Mutating a minibinder against a Mucispirillum DUF306 protein

The target was a DUF306 domain-containing protein from Mucispirillum. Its site comprised a set of strands rich in small residues, a neighbouring methionine-rich loop and part of a helix.

The target sequence was: MKKLILSAVLLSLFIFGCKAGNMEEVINKKEYRLATNPKITIGFDNGSVFGSSGVNSYTGSYSIKNGSITFGNMGSTMMMGLEEDMDNETKYLSSLKESLPVKLDKDNNLLIGEYLFIPREK

The 66-residue starting minibinder was: SEEEREEAMELLRYLERRALQLALNGGDPEVIEELEEQIREVVEELQAMGEPLEIFPDLFYFENNN

Predicted complex (target, then binder):
């Protein structure tokens, strides 16, 4: 009885620890495209975030804590494009100003808030 | 062609990423300036292919500098 309970507790702690510690390793050096708008991308490189917001490129910092991702120190290029693309870009970048829930699904898709990101091949 | 456009867009994103990262991290201004020239050249090629892109005179914006 005590032995089975202890094993279940240790397994639960191990699973939680691996999950929290492995997400940043899994996404590091990876790039993703937004499922609903492939012009929008996100990638991660050793504490830095980068991507396309549709018209412009962006970069900044990120941190992941307690299943949430937070962005900071953001910079971008200064280009104009089609009005629809500019609107989508503004909406996307504005949403990154909040701390957002972040998780990986079984297929290694990356869910950030309401955004579903699909892994980019090469 | 579509392939040429896609290749130019990929090159643009690569150059922009490098330039942004150098500018954010205090990189060599001469390297940043060279990257800016290359970015403008690629944008001109994309414009010639019909891309509706326009660059401001100041290519970069940083929130911490506001």
């Amino acid at each position: 009885m005590k032995k089975l309970i202890l094993s279940a507790v240790l397994l639960s702690l191990f699973i939680f620890g691996c999950k929290a510690g492995n997400m940043e390793e899994v996404i590091n050096k990876k790039e993703y495209r937004l499922a609903t708008n492939p012009k929008i991308t996100i990638g991660f490189d050793n504490g830095s975030v980068f991507g396309s917001s549709g018209v412009n490129s962006y970069t900044g910092s990120y941190s992941i804590k307690n299943g949430s991702i937070t962005f900071g120190n953001m910079g971008s290029t200064m280009m104009m494009g089609l009005e629809e693309d500019m609107d989508n870009e503004t909406k996307y970048l504005s949403s990154l100003k909040e701390s957002l829930p972040v998780k990986l699904d079984k297929d290694n898709n990356l869910l950030i808030g309401e955004y579903l990101f699909i892994p980019r091949e090469k | 062609s579509e392939e040429e456009r896609e290749e130019a867009m990929e090159l643009l994103r690569y150059l922009e990423r490098r330039a942004l990262q150098l500018a954010l991290n205090g990189g060599d201004p001469e390297v940043i300036e060279e990257l800016e020239e290359q970015i403008r050249e690629v944008v001109e090629e994309l414009q010639a292919m019909g891309e509706p892109l326009e660059i401001f005179p100041d290519l970069f914006y940083f929130e911490n500098n506001n």

The binder's first helix lay across the strands, while a loop and a short strand paired backbone to backbone with target residues Met74 to Met80. All structures and outcomes here were computed predictions, not laboratory measurements. Each round mutated the best binder so far, called the reference.

Round one tried Asp58→Tyr, at a loop residue that only grazed target Met78. The design ranked worse. Tyrosine made equally little contact, so the contacts did not explain the decline.

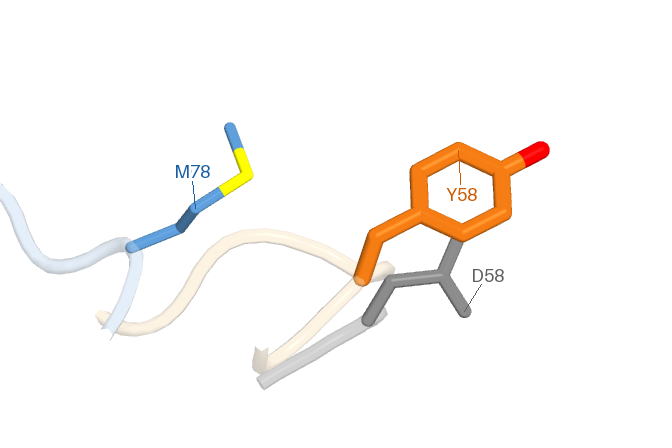
Asp58→Tyr beside target Met78, with the old side chain gray, the new one orange and target residues blue. Throughout, dashed lines are the polar contacts of just the one model drawn; the text counts only contacts that most of the models share.

Round two made Arg17→Glu in the first helix, where arginine formed a salt bridge with target Asp45 and rested on target Phe50. This was predicted to be strongly deleterious. Glutamate still touched Phe50 but lost the bridge, and its negative charge probably repelled Asp45.

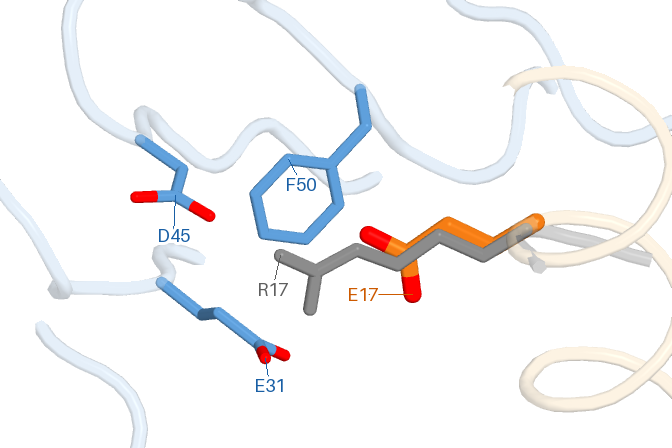
Arg17→Glu with target Glu31, Asp45 and Phe50.

In round three, Ile55→Ser replaced a loop side chain lying against target Met79. The ranking hardly moved, and the reference stayed. Serine still touched Met79, and binder Val43 now did too, perhaps compensating for the lost bulk.

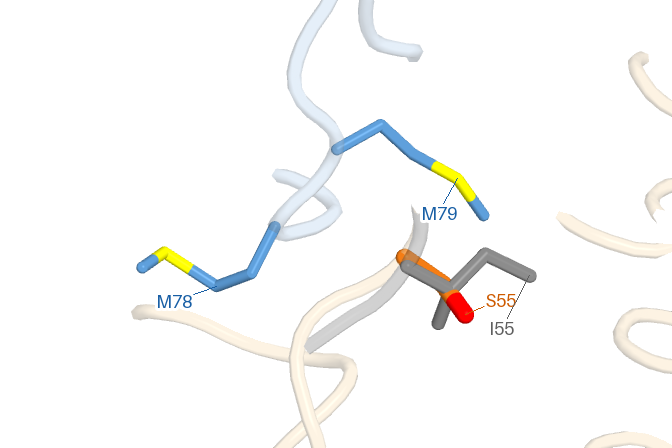
Ile55→Ser with target Met78 and Met79.

Round four tested Glu63→Trp in the binder's strand. Glutamate had a backbone hydrogen bond with target Met74 and a salt bridge with target Lys97. The modelled interface improved, making this the reference. Tryptophan gave up the bridge, kept the backbone bond and lay against target Met74, Gly75, Ser76 and Leu93, while binder Asn65 gained hydrogen bonds to the backbones of target Phe71 and Leu96. Covering this patch with a broad ring was probably worth more than the charge pair.

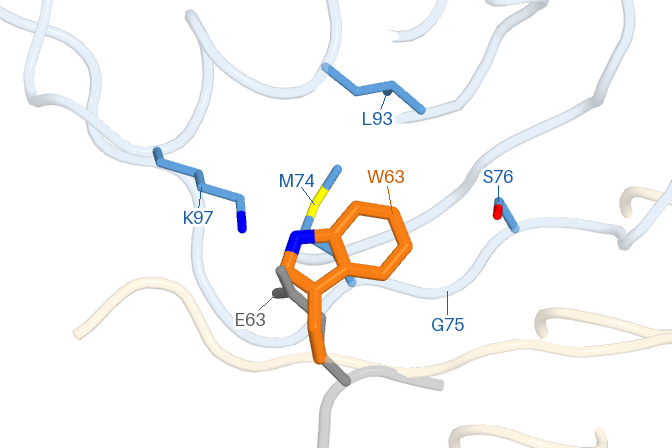
Glu63→Trp with target Met74, Gly75, Ser76, Leu93 and Lys97.

Round five combined Glu16→Gln/Leu20→Val/Asp58→Glu. Glu16 hydrogen-bonded to target Ser57, Leu20 spanned two target strands, and Asp58 grazed target Met78. The set was predicted to be neutral and was not kept. Gln16 added hydrogen bonds to target Val55 and Thr77, but Val20 covered less surface. Binder Arg17 switched from target Asp45 to Glu31, and binder Phe56 lost its backbone bond to Met78. Gains and losses may have cancelled.

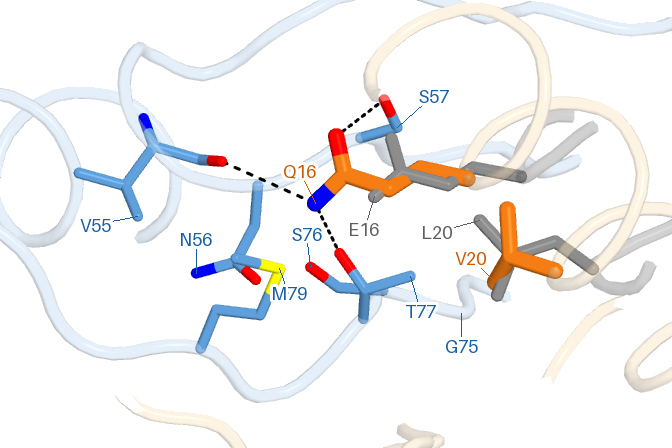
Glu16→Gln/Leu20→Val with target Val55, Ser57, Gly75, Ser76 and Thr77.

Round six brought Pro52→Glu/Glu54→Ser/Leu59→Tyr/Asn64→Lys, all in loops. Pro52 touched target Leu82, Glu54 and Leu59 paired with the target's backbone, and Asn64 hydrogen-bonded to target Asn73. The design ranked far lower. The pairing survived, but Lys64 made no hydrogen bond to Asn73, and Glu52 set a charge against nonpolar Leu82. Either could have contributed.

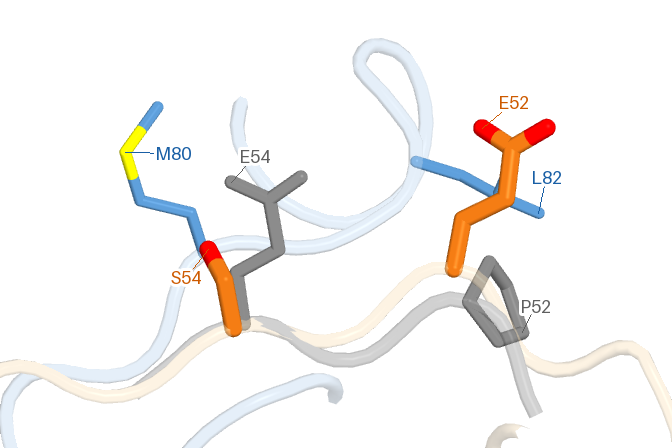
Pro52→Glu/Glu54→Ser with target Met80 and Leu82.

Round seven tried Arg13→Lys/Phe60→Arg/Tyr61→Glu. Arg13, in the first helix, hydrogen-bonded to target Ser52 and Val55, and the two strand aromatics rested on target Thr77 and Met78. This ranked far worse. The binder could no longer be placed reliably. Replacing two rings with charges was a plausible cause, though no mutation was isolated.

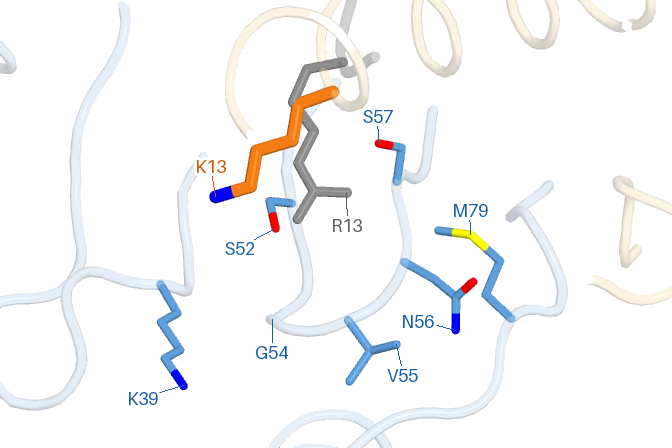
Arg13→Lys with nearby target residues, including Ser52, Gly54 and Val55.

Round eight made Val43→Leu/Phe60→Thr/Trp63→His. Val43, in the second helix, scarcely reached target Met79, Phe60 touched target Thr77, and Trp63 covered the patch around target Met74. The modelled interface deteriorated sharply. Leu43 reached Met79 and Thr60 paired with target Met78, but binder Phe56 and Leu59 lost their backbone bonds there, and His63 made little contact. Losing the large ring and disturbing the pairing probably both mattered.

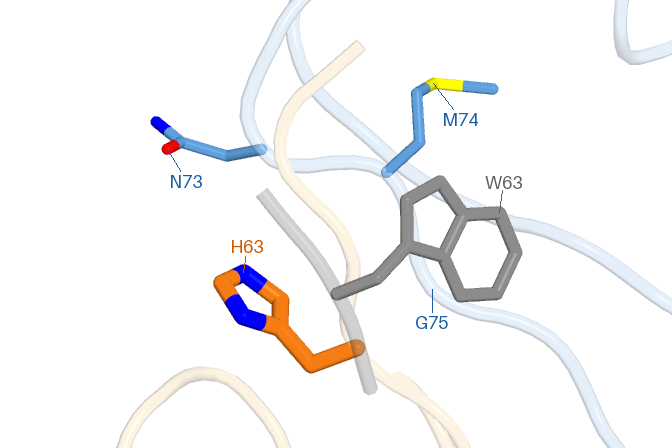
Trp63→His with target Asn73, Met74 and Gly75, the old binder overlaid on the new pose.

Round nine tested Ile55→Lys/Asp58→Gln/Leu59→Lys/Tyr61→Phe. Ile55 touched target Met79, while target Met78 was grazed by Asp58, backbone-bonded to Leu59 and covered by Tyr61. The design ranked about level, leaving the reference unchanged. Lys59 lost the backbone bond, but Lys55 still touched Met79 and Phe61 kept tyrosine's contacts, suggesting that the hydroxyl was dispensable.

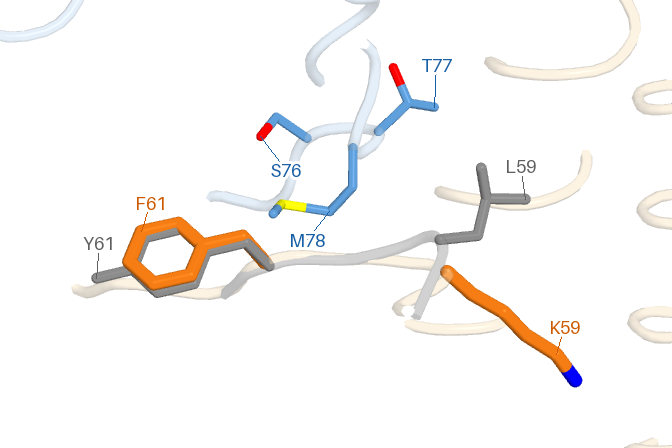
Leu59→Lys/Tyr61→Phe with target Ser76, Thr77 and Met78.

In round ten, Phe56→Asp replaced a loop residue whose ring lay against target Met78 and Met80. The mutation was predicted to weaken binding. Aspartate kept the backbone bond and contact with Met78 but lost Met80. A short, charged group was presumably a poor partner for two greasy methionines.

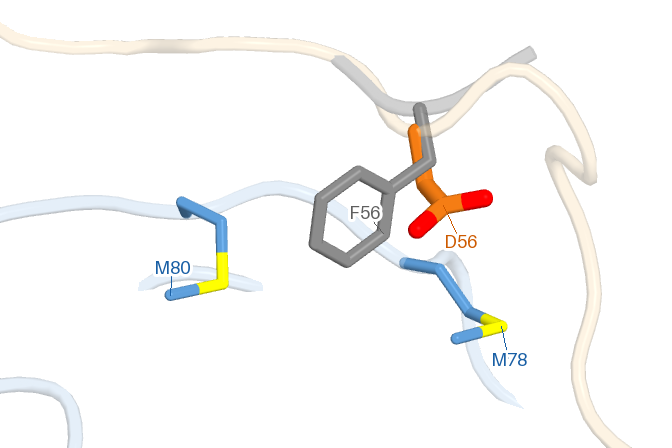
Phe56→Asp with target Met78 and Met80.

Round eleven tried Glu54→Gln, where the binder's loop paired with target Met80. It was predicted to be neutral and was not adopted. The bond persisted, as expected of one made between backbones.

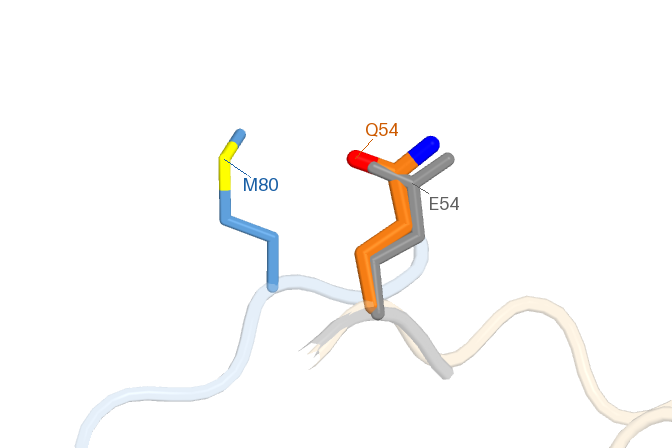
Glu54→Gln with target Met80.

Round twelve combined Glu16→Phe/Leu20→Val/Leu59→Val/Phe60→Met. Glu16 and Leu20 both met target Ser57 and Thr77, Leu59 paired with target Met78, and Phe60 touched Thr77. The design ranked much lower, and no dependable binding arrangement emerged. Val20 had appeared in a neutral set, so a bulky ring replacing the hydrogen-bonding Glu16 was a likelier suspect, though unproven.

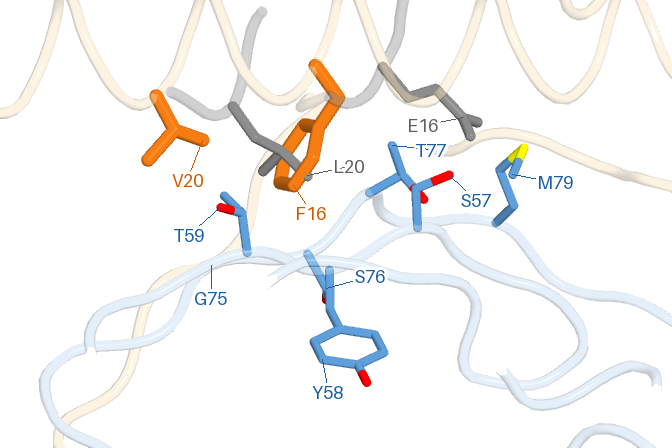
Glu16→Phe/Leu20→Val with target Ser57 to Thr59 and Gly75 to Thr77.

Round thirteen made Gln21→Glu/Pro52→Val/Phe60→Leu, at residues touching target Thr59, Leu82 and Thr77 respectively. The design ranked higher and became the reference. Val52 stayed against Leu82, but Glu21 and Leu60 only brushed the target. Binder Leu20 lost target Thr77, and binder Trp63 lost target Leu93. These contacts did not account for the gain.

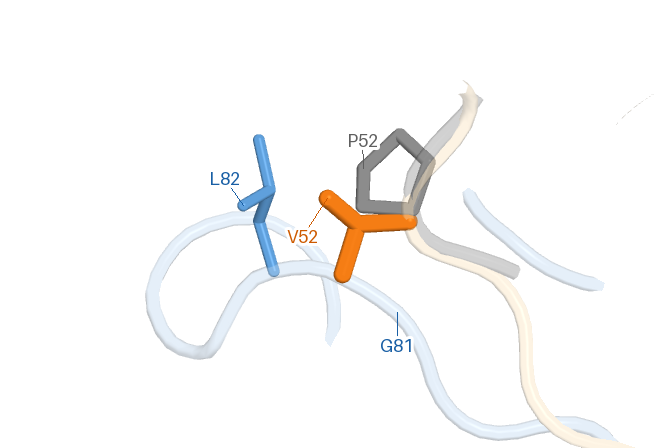
Pro52→Val with target Gly81 and Leu82.

Round fourteen brought Met9→Leu/Val43→Ile/Glu54→Ser/Ile55→Ala. Met9, in the first helix, had no consistent target contact, Val43 grazed target Met79, Ile55 rested on it, and Glu54 paired with target Met80. The set was predicted to be beneficial and was carried forward. Ser54 kept the pairing and Ala55 largely withdrew, while binder Ile43 and Leu53 now pressed against Met79. This rearranged nonpolar packing may have helped, but no single mutation could be credited.

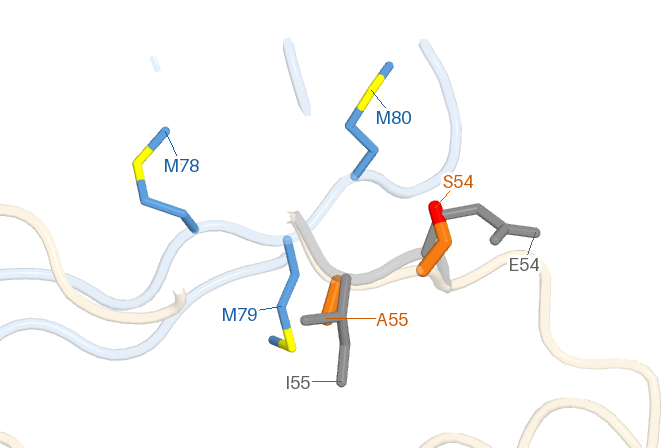
Glu54→Ser/Ile55→Ala with target Met78, Met79 and Met80.

Round fifteen tested Ile43→Ser/Leu53→Met/Asn66→Trp. Ile43 and Leu53 lay against target Met79, and the terminal Asn66 had no lasting contact. The modelled interface deteriorated greatly. Trp66 reached target Met74, Leu96 and Lys97, but Ser43 hardly met Met79, and Met53 shifted to target Met80 and Gly81. Binder Val52 and Asn65 also lost target Leu82 and Phe71 respectively. The losses apparently outweighed the new packing.

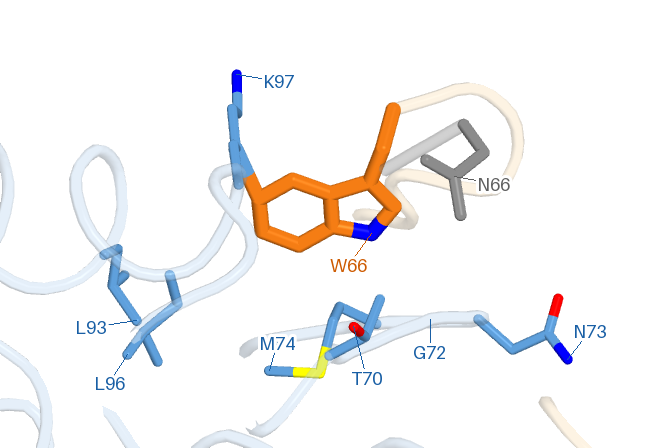
Asn66→Trp with nearby target residues, including Met74, Leu96 and Lys97.

Round sixteen tried Leu53→Asp, at a loop residue resting on target Met79. It ranked far worse, and the binder could not be positioned with confidence. Putting a charge into this nonpolar contact was the likely reason.

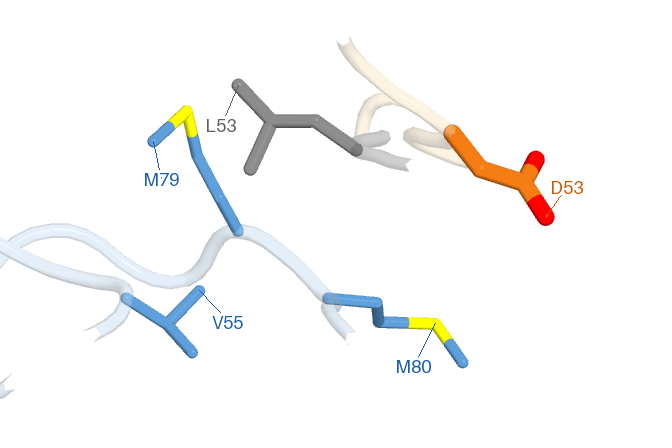
Leu53→Asp with target Val55, Met79 and Met80.

The best design came from round fourteen and ranked far better than the start, with a confidently predicted interface. It carried Met9→Leu/Gln21→Glu/Val43→Ile/Pro52→Val/Glu54→Ser/Ile55→Ala/Phe60→Leu/Glu63→Trp.

Its sequence was: SEEEREEALELLRYLERRALELALNGGDPEVIEELEEQIREVIEELQAMGEVLSAFPDLLYFWNNN

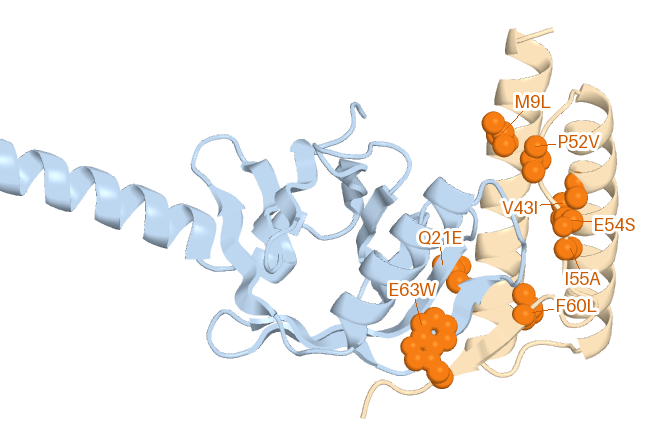
The final complex, with the target pale blue, the binder pale orange and side chains that differ from the start as orange spheres.

The predictions favored a binder that paired its backbone along target Met74 to Met80 and covered that stretch with nonpolar side chains: tryptophan at binder position 63, aromatic rings at 56 and 61, and aliphatic groups at 43 and 53 against target Met79. In the first helix they favored Arg17 opposite target Asp45 and, less certainly, a hydrogen-bonding residue at 16 and an aliphatic one at 20. Binder positions 54 and 55 tolerated variety. The changes to avoid were acidic side chains at 17, 53 or 56, tyrosine at 58 and, judging only from combined mutations, smaller polar residues at 43 or 63 and charges at 60 and 61.